Side-chain changes in a nanobody modelled against a Serratia helix-turn-helix protein

The target was a helix-turn-helix domain-containing protein from Serratia, possibly a single domain of it: MNTFRCCINQLAKERGITIKQIAQRIGVSRSTAVRMMNSDALSQSGRQMFAIAVGVTLKDINEICRMIDEMEGDFKKGDNHGH

The starting binder was a nanobody, numbered sequentially along its chain: QVQLVESGGGLVQAGDSLRLSCAASGRTDSDYTNGWFRQALGKEREFVAVILSSGSITYYTDSVKGRFTISRDNAKNTVYLQMNSLKPEDTAVYYCARRLIDGDDDDRKNPPHMYWGQGTQVTVSS

In silico complex, binder last:
């Protein structure tokens, strides 16, 4: 799944921020914000705008994503020890 | 080396609460992200909860939101998972994990590993 999108959605819900409000803060339409969140190709500057819109840093989002992604790496192959 | 020791697992009934603990030895002043993961019999390991190095942000898998709380006590170098309103579906081996964060986030050298505990069994009967 798209971990970034899921993380942004959860943070927004916890903070009472709607997708309409995120779109307003970024300066795009609601439909454009949805399309951007669902994109696998969202740029670093795009990801930064969403992080700011929900009141966190891009570093915070990246820590979450890396933790989950590295679990998948360790699970996928046990021979990646020490890499 | 980092050693993670889990405790607090056991057999409980649906609706009960448990608190898991994950004590780490050796690295009290490093930046790290902590998480809890679980693996039910015959299933793939899945993430449960993550807490950032700052401690200010937590992230949960959908099935545990509102019931589970991850927290950390930096003075004790310990991470907790408070599990409320337990369901039979929560039955699994629970693993704590820690990802060490360094300032050089690439693989030119031995990059930080995800360190795992040995796991603690949680069994929820109906």

All structures and binding outcomes described here were predicted by computation, and none was measured.

The first variant combined S53A in CDR2 with A97G in CDR3. With both in place, the binder was predicted to match the starting design. S53 had hydrogen-bonded to target E63 through its side chain and backbone, whereas alanine kept no lasting contact. Position 97 only grazed target M67 with either residue. The serine's bonds thus seemed dispensable, and the starting sequence remained the working design.

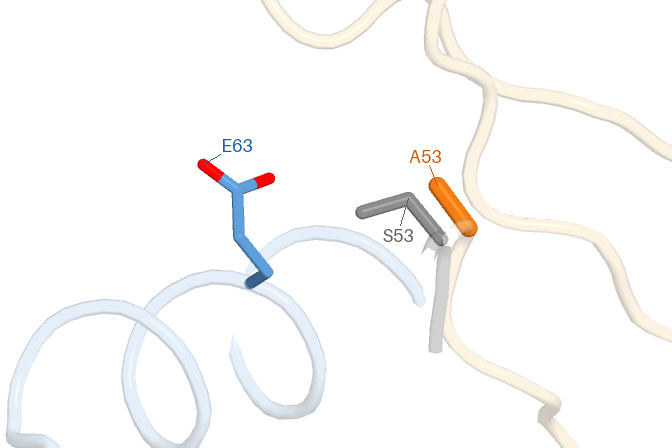
S53A beside target E63, with the old side chain in gray, the new one in orange and target residues in blue. Each close-up shows one of several predicted models, with close polar atoms joined by dashes; the discussion ignores those that don't recur across predictions.

Judged against the working design, S53N alone conferred no clear change in predicted binding. Although asparagine can form hydrogen bonds, it did not take over those to target E63, and binder T33 lost its own bond to that glutamate. This again suggested that these polar links contributed little, and serine was retained.

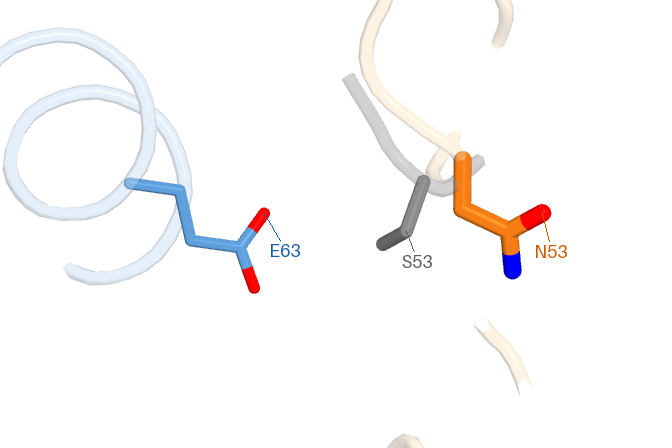
S53N near target E63.

The predicted effect of G35D, in CDR1, was severely detrimental. The glycine had lain at the fringe of target M67, and with aspartate no reliable bound arrangement emerged. There were therefore no new contacts to inspect, but a charged group beside a hydrophobic methionine, where there had been no side chain, plausibly brought both crowding and a cost in shedding water. The change was discarded.

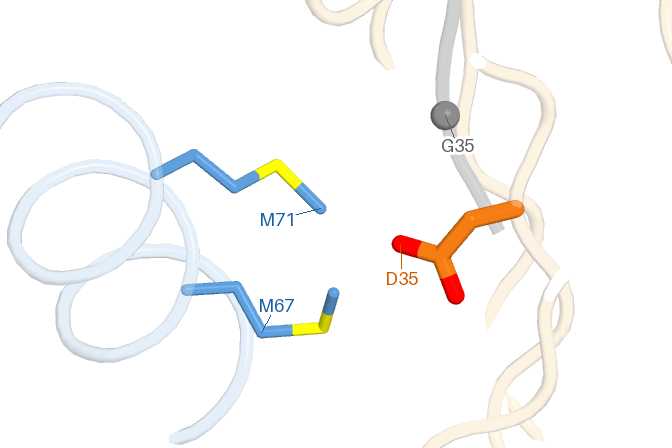
G35D with target M67 and M71.

With D107K in CDR3, the binder appeared in the model to equal the working design. The aspartate had made no sustained contact, and the lysine only brushed target E70. Opposite charges attract, but so glancing an encounter probably offered little, and the change was not kept.

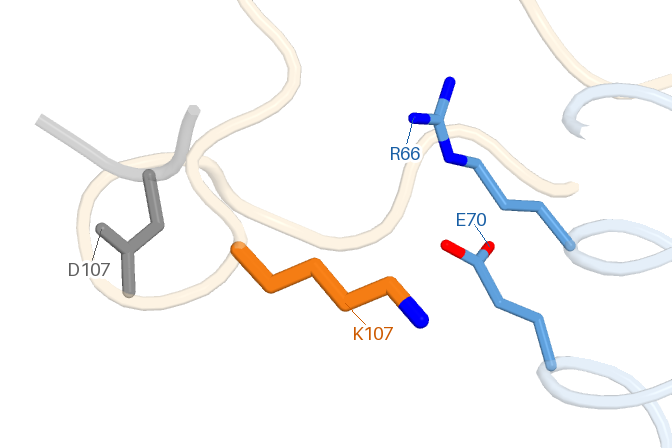
D107K near target R66 and E70, with the old binder laid onto the new pose.

Relative to the working design, A97M left predicted binding about the same. The longer side chain rested against target M67 and M71, where alanine had hardly reached M67. However, the binder shifted: its F47 gained contact with M71, while its F37 and M114 lost M67. Hydrophobic contact seemed to have been redistributed with no net benefit, so alanine stayed.

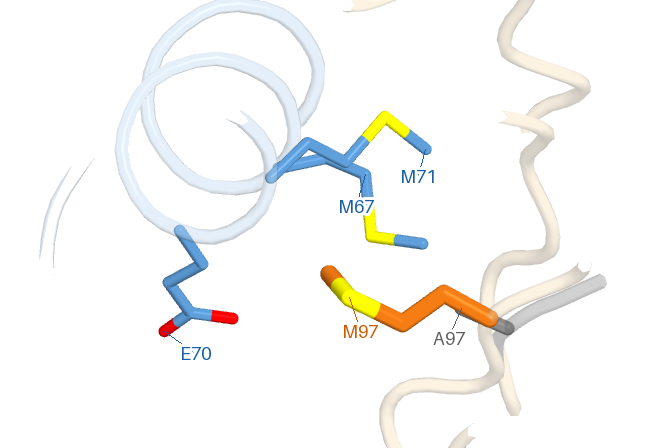
A97M with target M67, E70 and M71.

No appreciable effect on affinity was expected from the CDR3 pair R98I and D107E. Isoleucine, like arginine, only skimmed target M67, and position 107 stayed clear of the target. Binder I57 gained contact with target I64, while T33, L52 and S53 each lost an interaction with target E63. Neither change was carried forward.

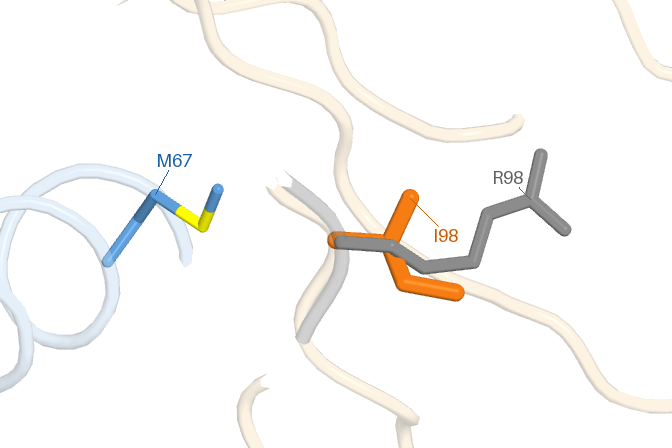
R98I near target M67.

Carrying T58V in CDR2, the binder was computed to perform much like the working design. Threonine and valine are similar in shape, and both lay only marginally against target Q10 and E14, so the hydroxyl probably mattered little. The bonds from binder S53 to target E63 disappeared without evident cost. Threonine was retained.

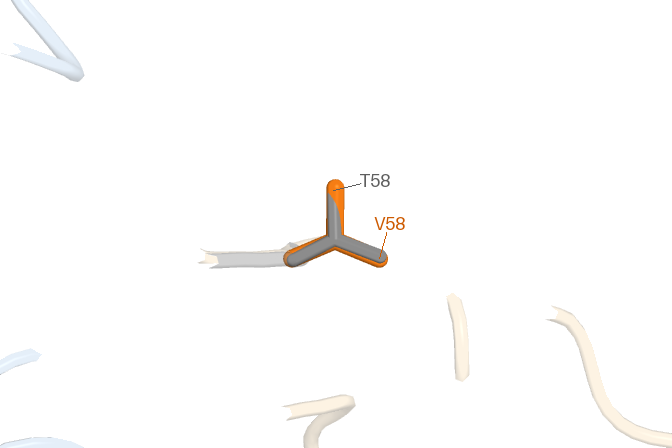
T58V, with no target residue close enough to be drawn.

Compared with the working design, I57V in CDR2 with P112G in CDR3 gave no clear difference in predicted binding. Isoleucine had rested on target V56 and D60, while the shorter valine made only faint contact with these and with L11 and I64. G112 just reached target E70, which proline had not, and the S53 bonds were again absent. The pair was set aside.

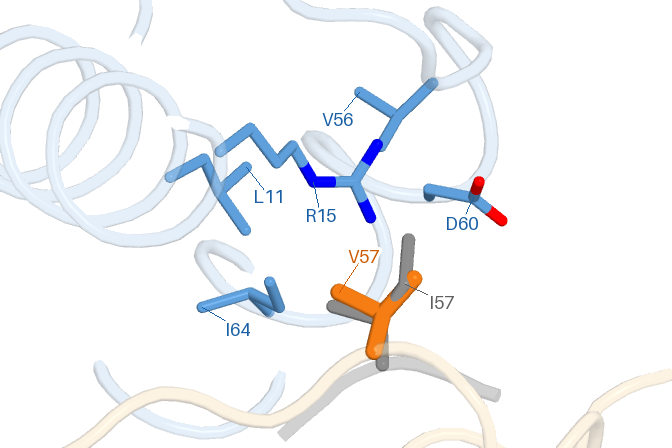
I57V among target L11, R15, V56, D60 and I64.

The modelled effect of I101T, in CDR3, was neutral. Threonine lay against target E63 as isoleucine had, suggesting that a smaller, more polar branched residue could serve equally beside this charged side chain. Binder S53 lost its bonds and M114 lost contact with target M71. The working design was unchanged.

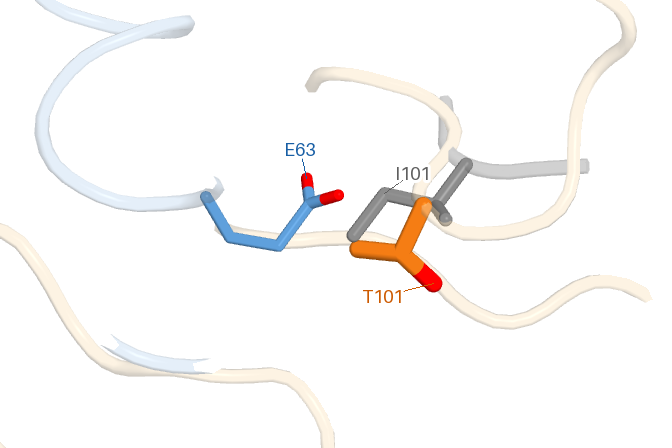
I101T beside target E63.

With D105E and M114I together in CDR3, the binder was predicted to outbind the working design. Position 105 had no persistent contact before or after. M114 had spanned target M67, E70 and M71, whereas isoleucine lay against M71 alone. The S53 bonds were lost, as was the packing of binder R99 against target E70. A branched, less flexible side chain may have suited M71, but the thinner contacts did not explain the gain, and neither change was tested alone. This variant became the working design.

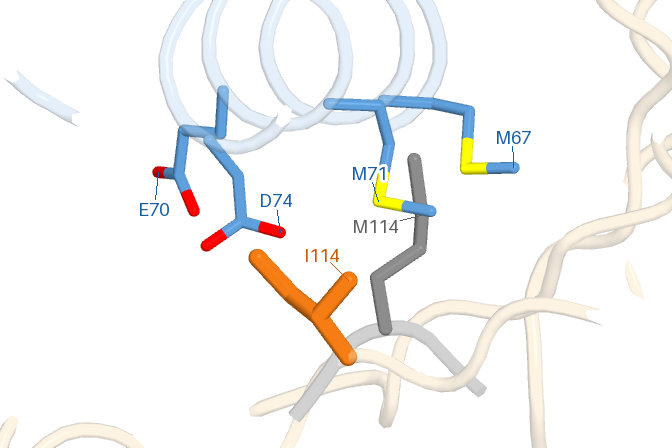
M114I with target M67, E70, M71 and D74.

Judged against this new working design, L52T in CDR2 conferred improved predicted binding. Leucine had contacted target D60 and I64, and threonine kept both while adding E63. Nearby, binder T33 settled against E63, V50 reached I64, and S53 formed a hydrogen bond to target K59. A smaller, partly polar residue probably fitted better between two acidic side chains and let its neighbours approach the target helix. The change was carried forward.

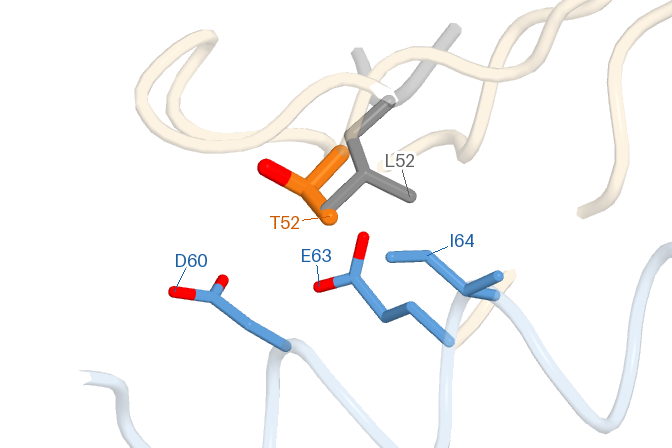
L52T with target D60, E63 and I64.

The predicted effect of I57V, now made alone, was beneficial. Isoleucine had been touching target L11, V56, D60 and I64. Valine kept all but I64, and binder S56 lost a hydrogen bond to D60, so the contacts offered no direct explanation. The same change had brought no gain alongside P112G; either that partner had masked it or the intervening changes had made the shorter side chain a better fit. Valine entered the working design.

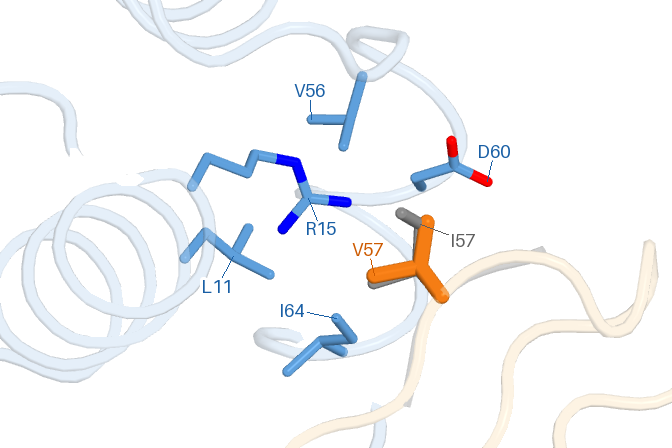
I57V with target L11, R15, V56, D60 and I64.

With G35N and I114V in place, the binder appeared in the model to fall far short of the working design. Asparagine pressed against target M67, which glycine had only grazed, and valine lost the hold that I114 by then had on target E70 and M71. Binder V50 also lost target I68. A new salt bridge from binder D31 to target K59, and hydrogen bonds from T52 and S54 to target D60, did not compensate. Either change could have been responsible, although the result echoed G35D in suggesting that a polar side chain at position 35 was poorly tolerated. Both were rejected.

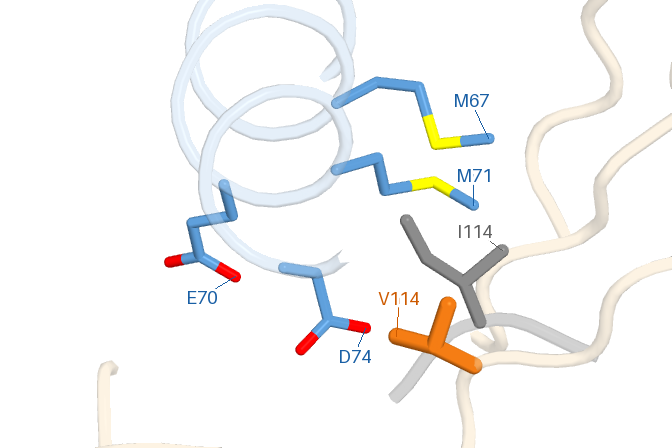
I114V with target M67, E70, M71 and D74.

Against the working design, G103D with N110H conferred no evident change in computed binding. Neither CDR3 position engaged the target before or after, which probably explained the tolerance. Framework residue R45 lost contact with target F75 without apparent penalty. The pair was not retained.

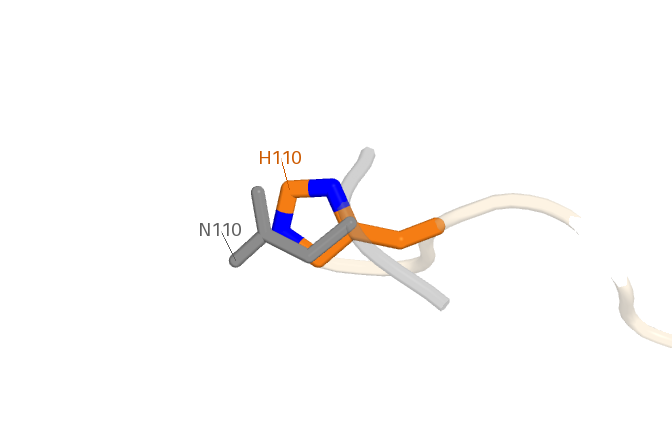
N110H, with no target residue near enough to be shown.

The expected effect on affinity of V50W with T58Y, both in CDR2, was strongly detrimental. V50 had nestled against target I64, M67 and I68, but tryptophan contacted only M67, and tyrosine remained peripheral near target Q10, L11 and E14. Binder T33 lost its bond to E63 and its contact with M67, and T52 lost E63. Hydrogen bonds from T52 and S54 to target D60 appeared, as did contact between F37 and target F75. The bulky indole may have pried the surfaces apart, though the tyrosine could not be excluded as a cause. Neither change was kept.

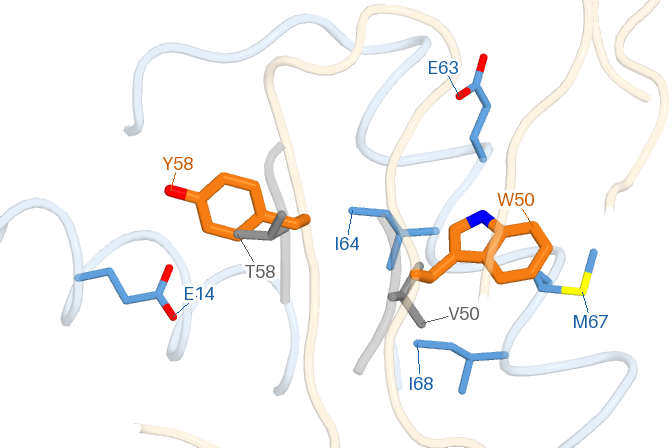
V50W and T58Y with target E14, E63, I64, M67 and I68.

With I101T and P111A in CDR3, the binder was predicted to match the working design. Threonine again preserved the contact with target E63, while position 111 did not engage the target as either proline or alanine. The working design stood.

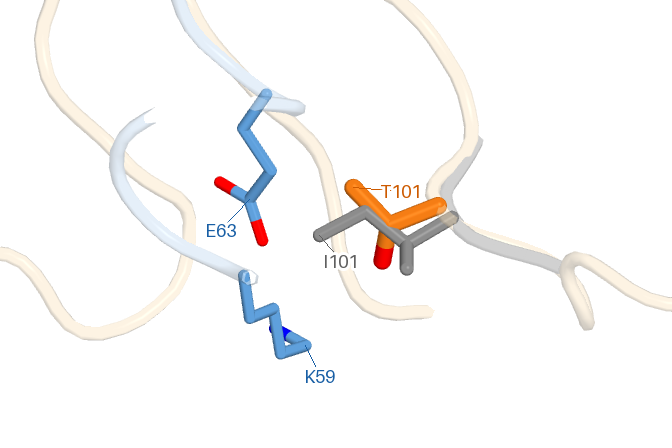
I101T near target K59 and E63.

Judged against the working design, T33F in CDR1 with H113K in CDR3 conferred diminished predicted binding. Phenylalanine kept contact with target E63 and M67 and added R66, but could not supply threonine's hydrogen bond to E63. Lysine gave up histidine's slight contact with target E70. Binder T52 gained a bond to target D60, while V50 lost I68, S53 lost its bond to K59 and R99 no longer rested on R66. Because the T33 bond had been lost harmlessly before, bulk seemed the likelier cause, although H113K was not tested separately. The pair was discarded.

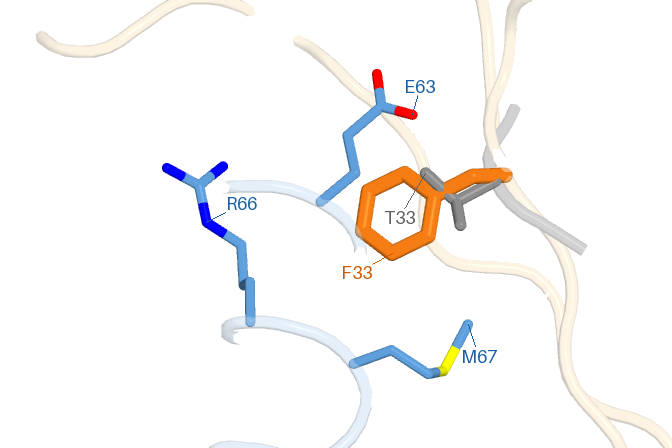
T33F with target E63, R66 and M67.

The best design carried L52T, I57V, D105E and M114I. It was predicted to bind far better than the starting nanobody, through a confidently modelled interface, and its sequence was: QVQLVESGGGLVQAGDSLRLSCAASGRTDSDYTNGWFRQALGKEREFVAVITSSGSVTYYTDSVKGRFTISRDNAKNTVYLQMNSLKPEDTAVYYCARRLIDGDEDDRKNPPHIYWGQGTQVTVSS

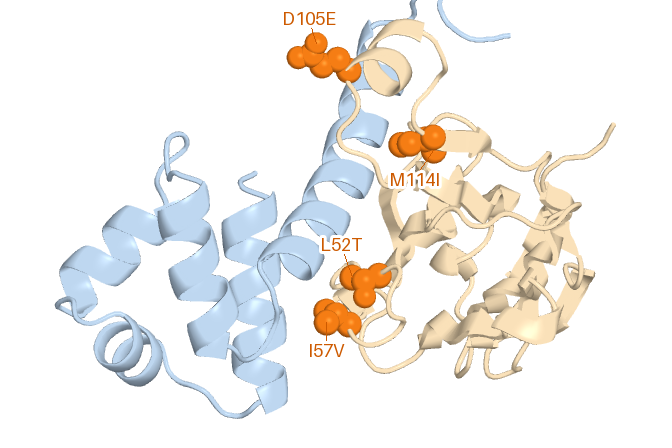
The final complex, with the target in pale blue, the binder in pale orange and side chains that differ from the start as orange spheres.

Overall, the predictions favored close hydrophobic coverage of the helical target surface formed by I64, M67, I68 and M71. The binder supplied it through compact V50, the framework aromatics F37, F47 and W116, and isoleucine at 114, whose advantage was seen only together with D105E. Binder Y59 extended the interface to target C6, C7 and Q10. Near the acidic D60 and E63, the predictions favored small threonines at 33 and 52, with valine at 57 reaching target L11 and V56 and either isoleucine or threonine at 101. Salt bridges from binder R99 to target E70 and from K65 to E14 bordered the site, although their importance was not tested.

The predictions argued most directly against replacing G35 with a charged residue. With less certainty, since these changes came in pairs, they also disfavored asparagine at 35, large aromatics at 33 or 50, and shortening I114. The hydrogen bonds from binder S53 to target E63 were repeatedly expendable, and new bonds to target D60 did not rescue variants that had lost hydrophobic contact. A close fit along the target helix appeared to matter more than additional polar links.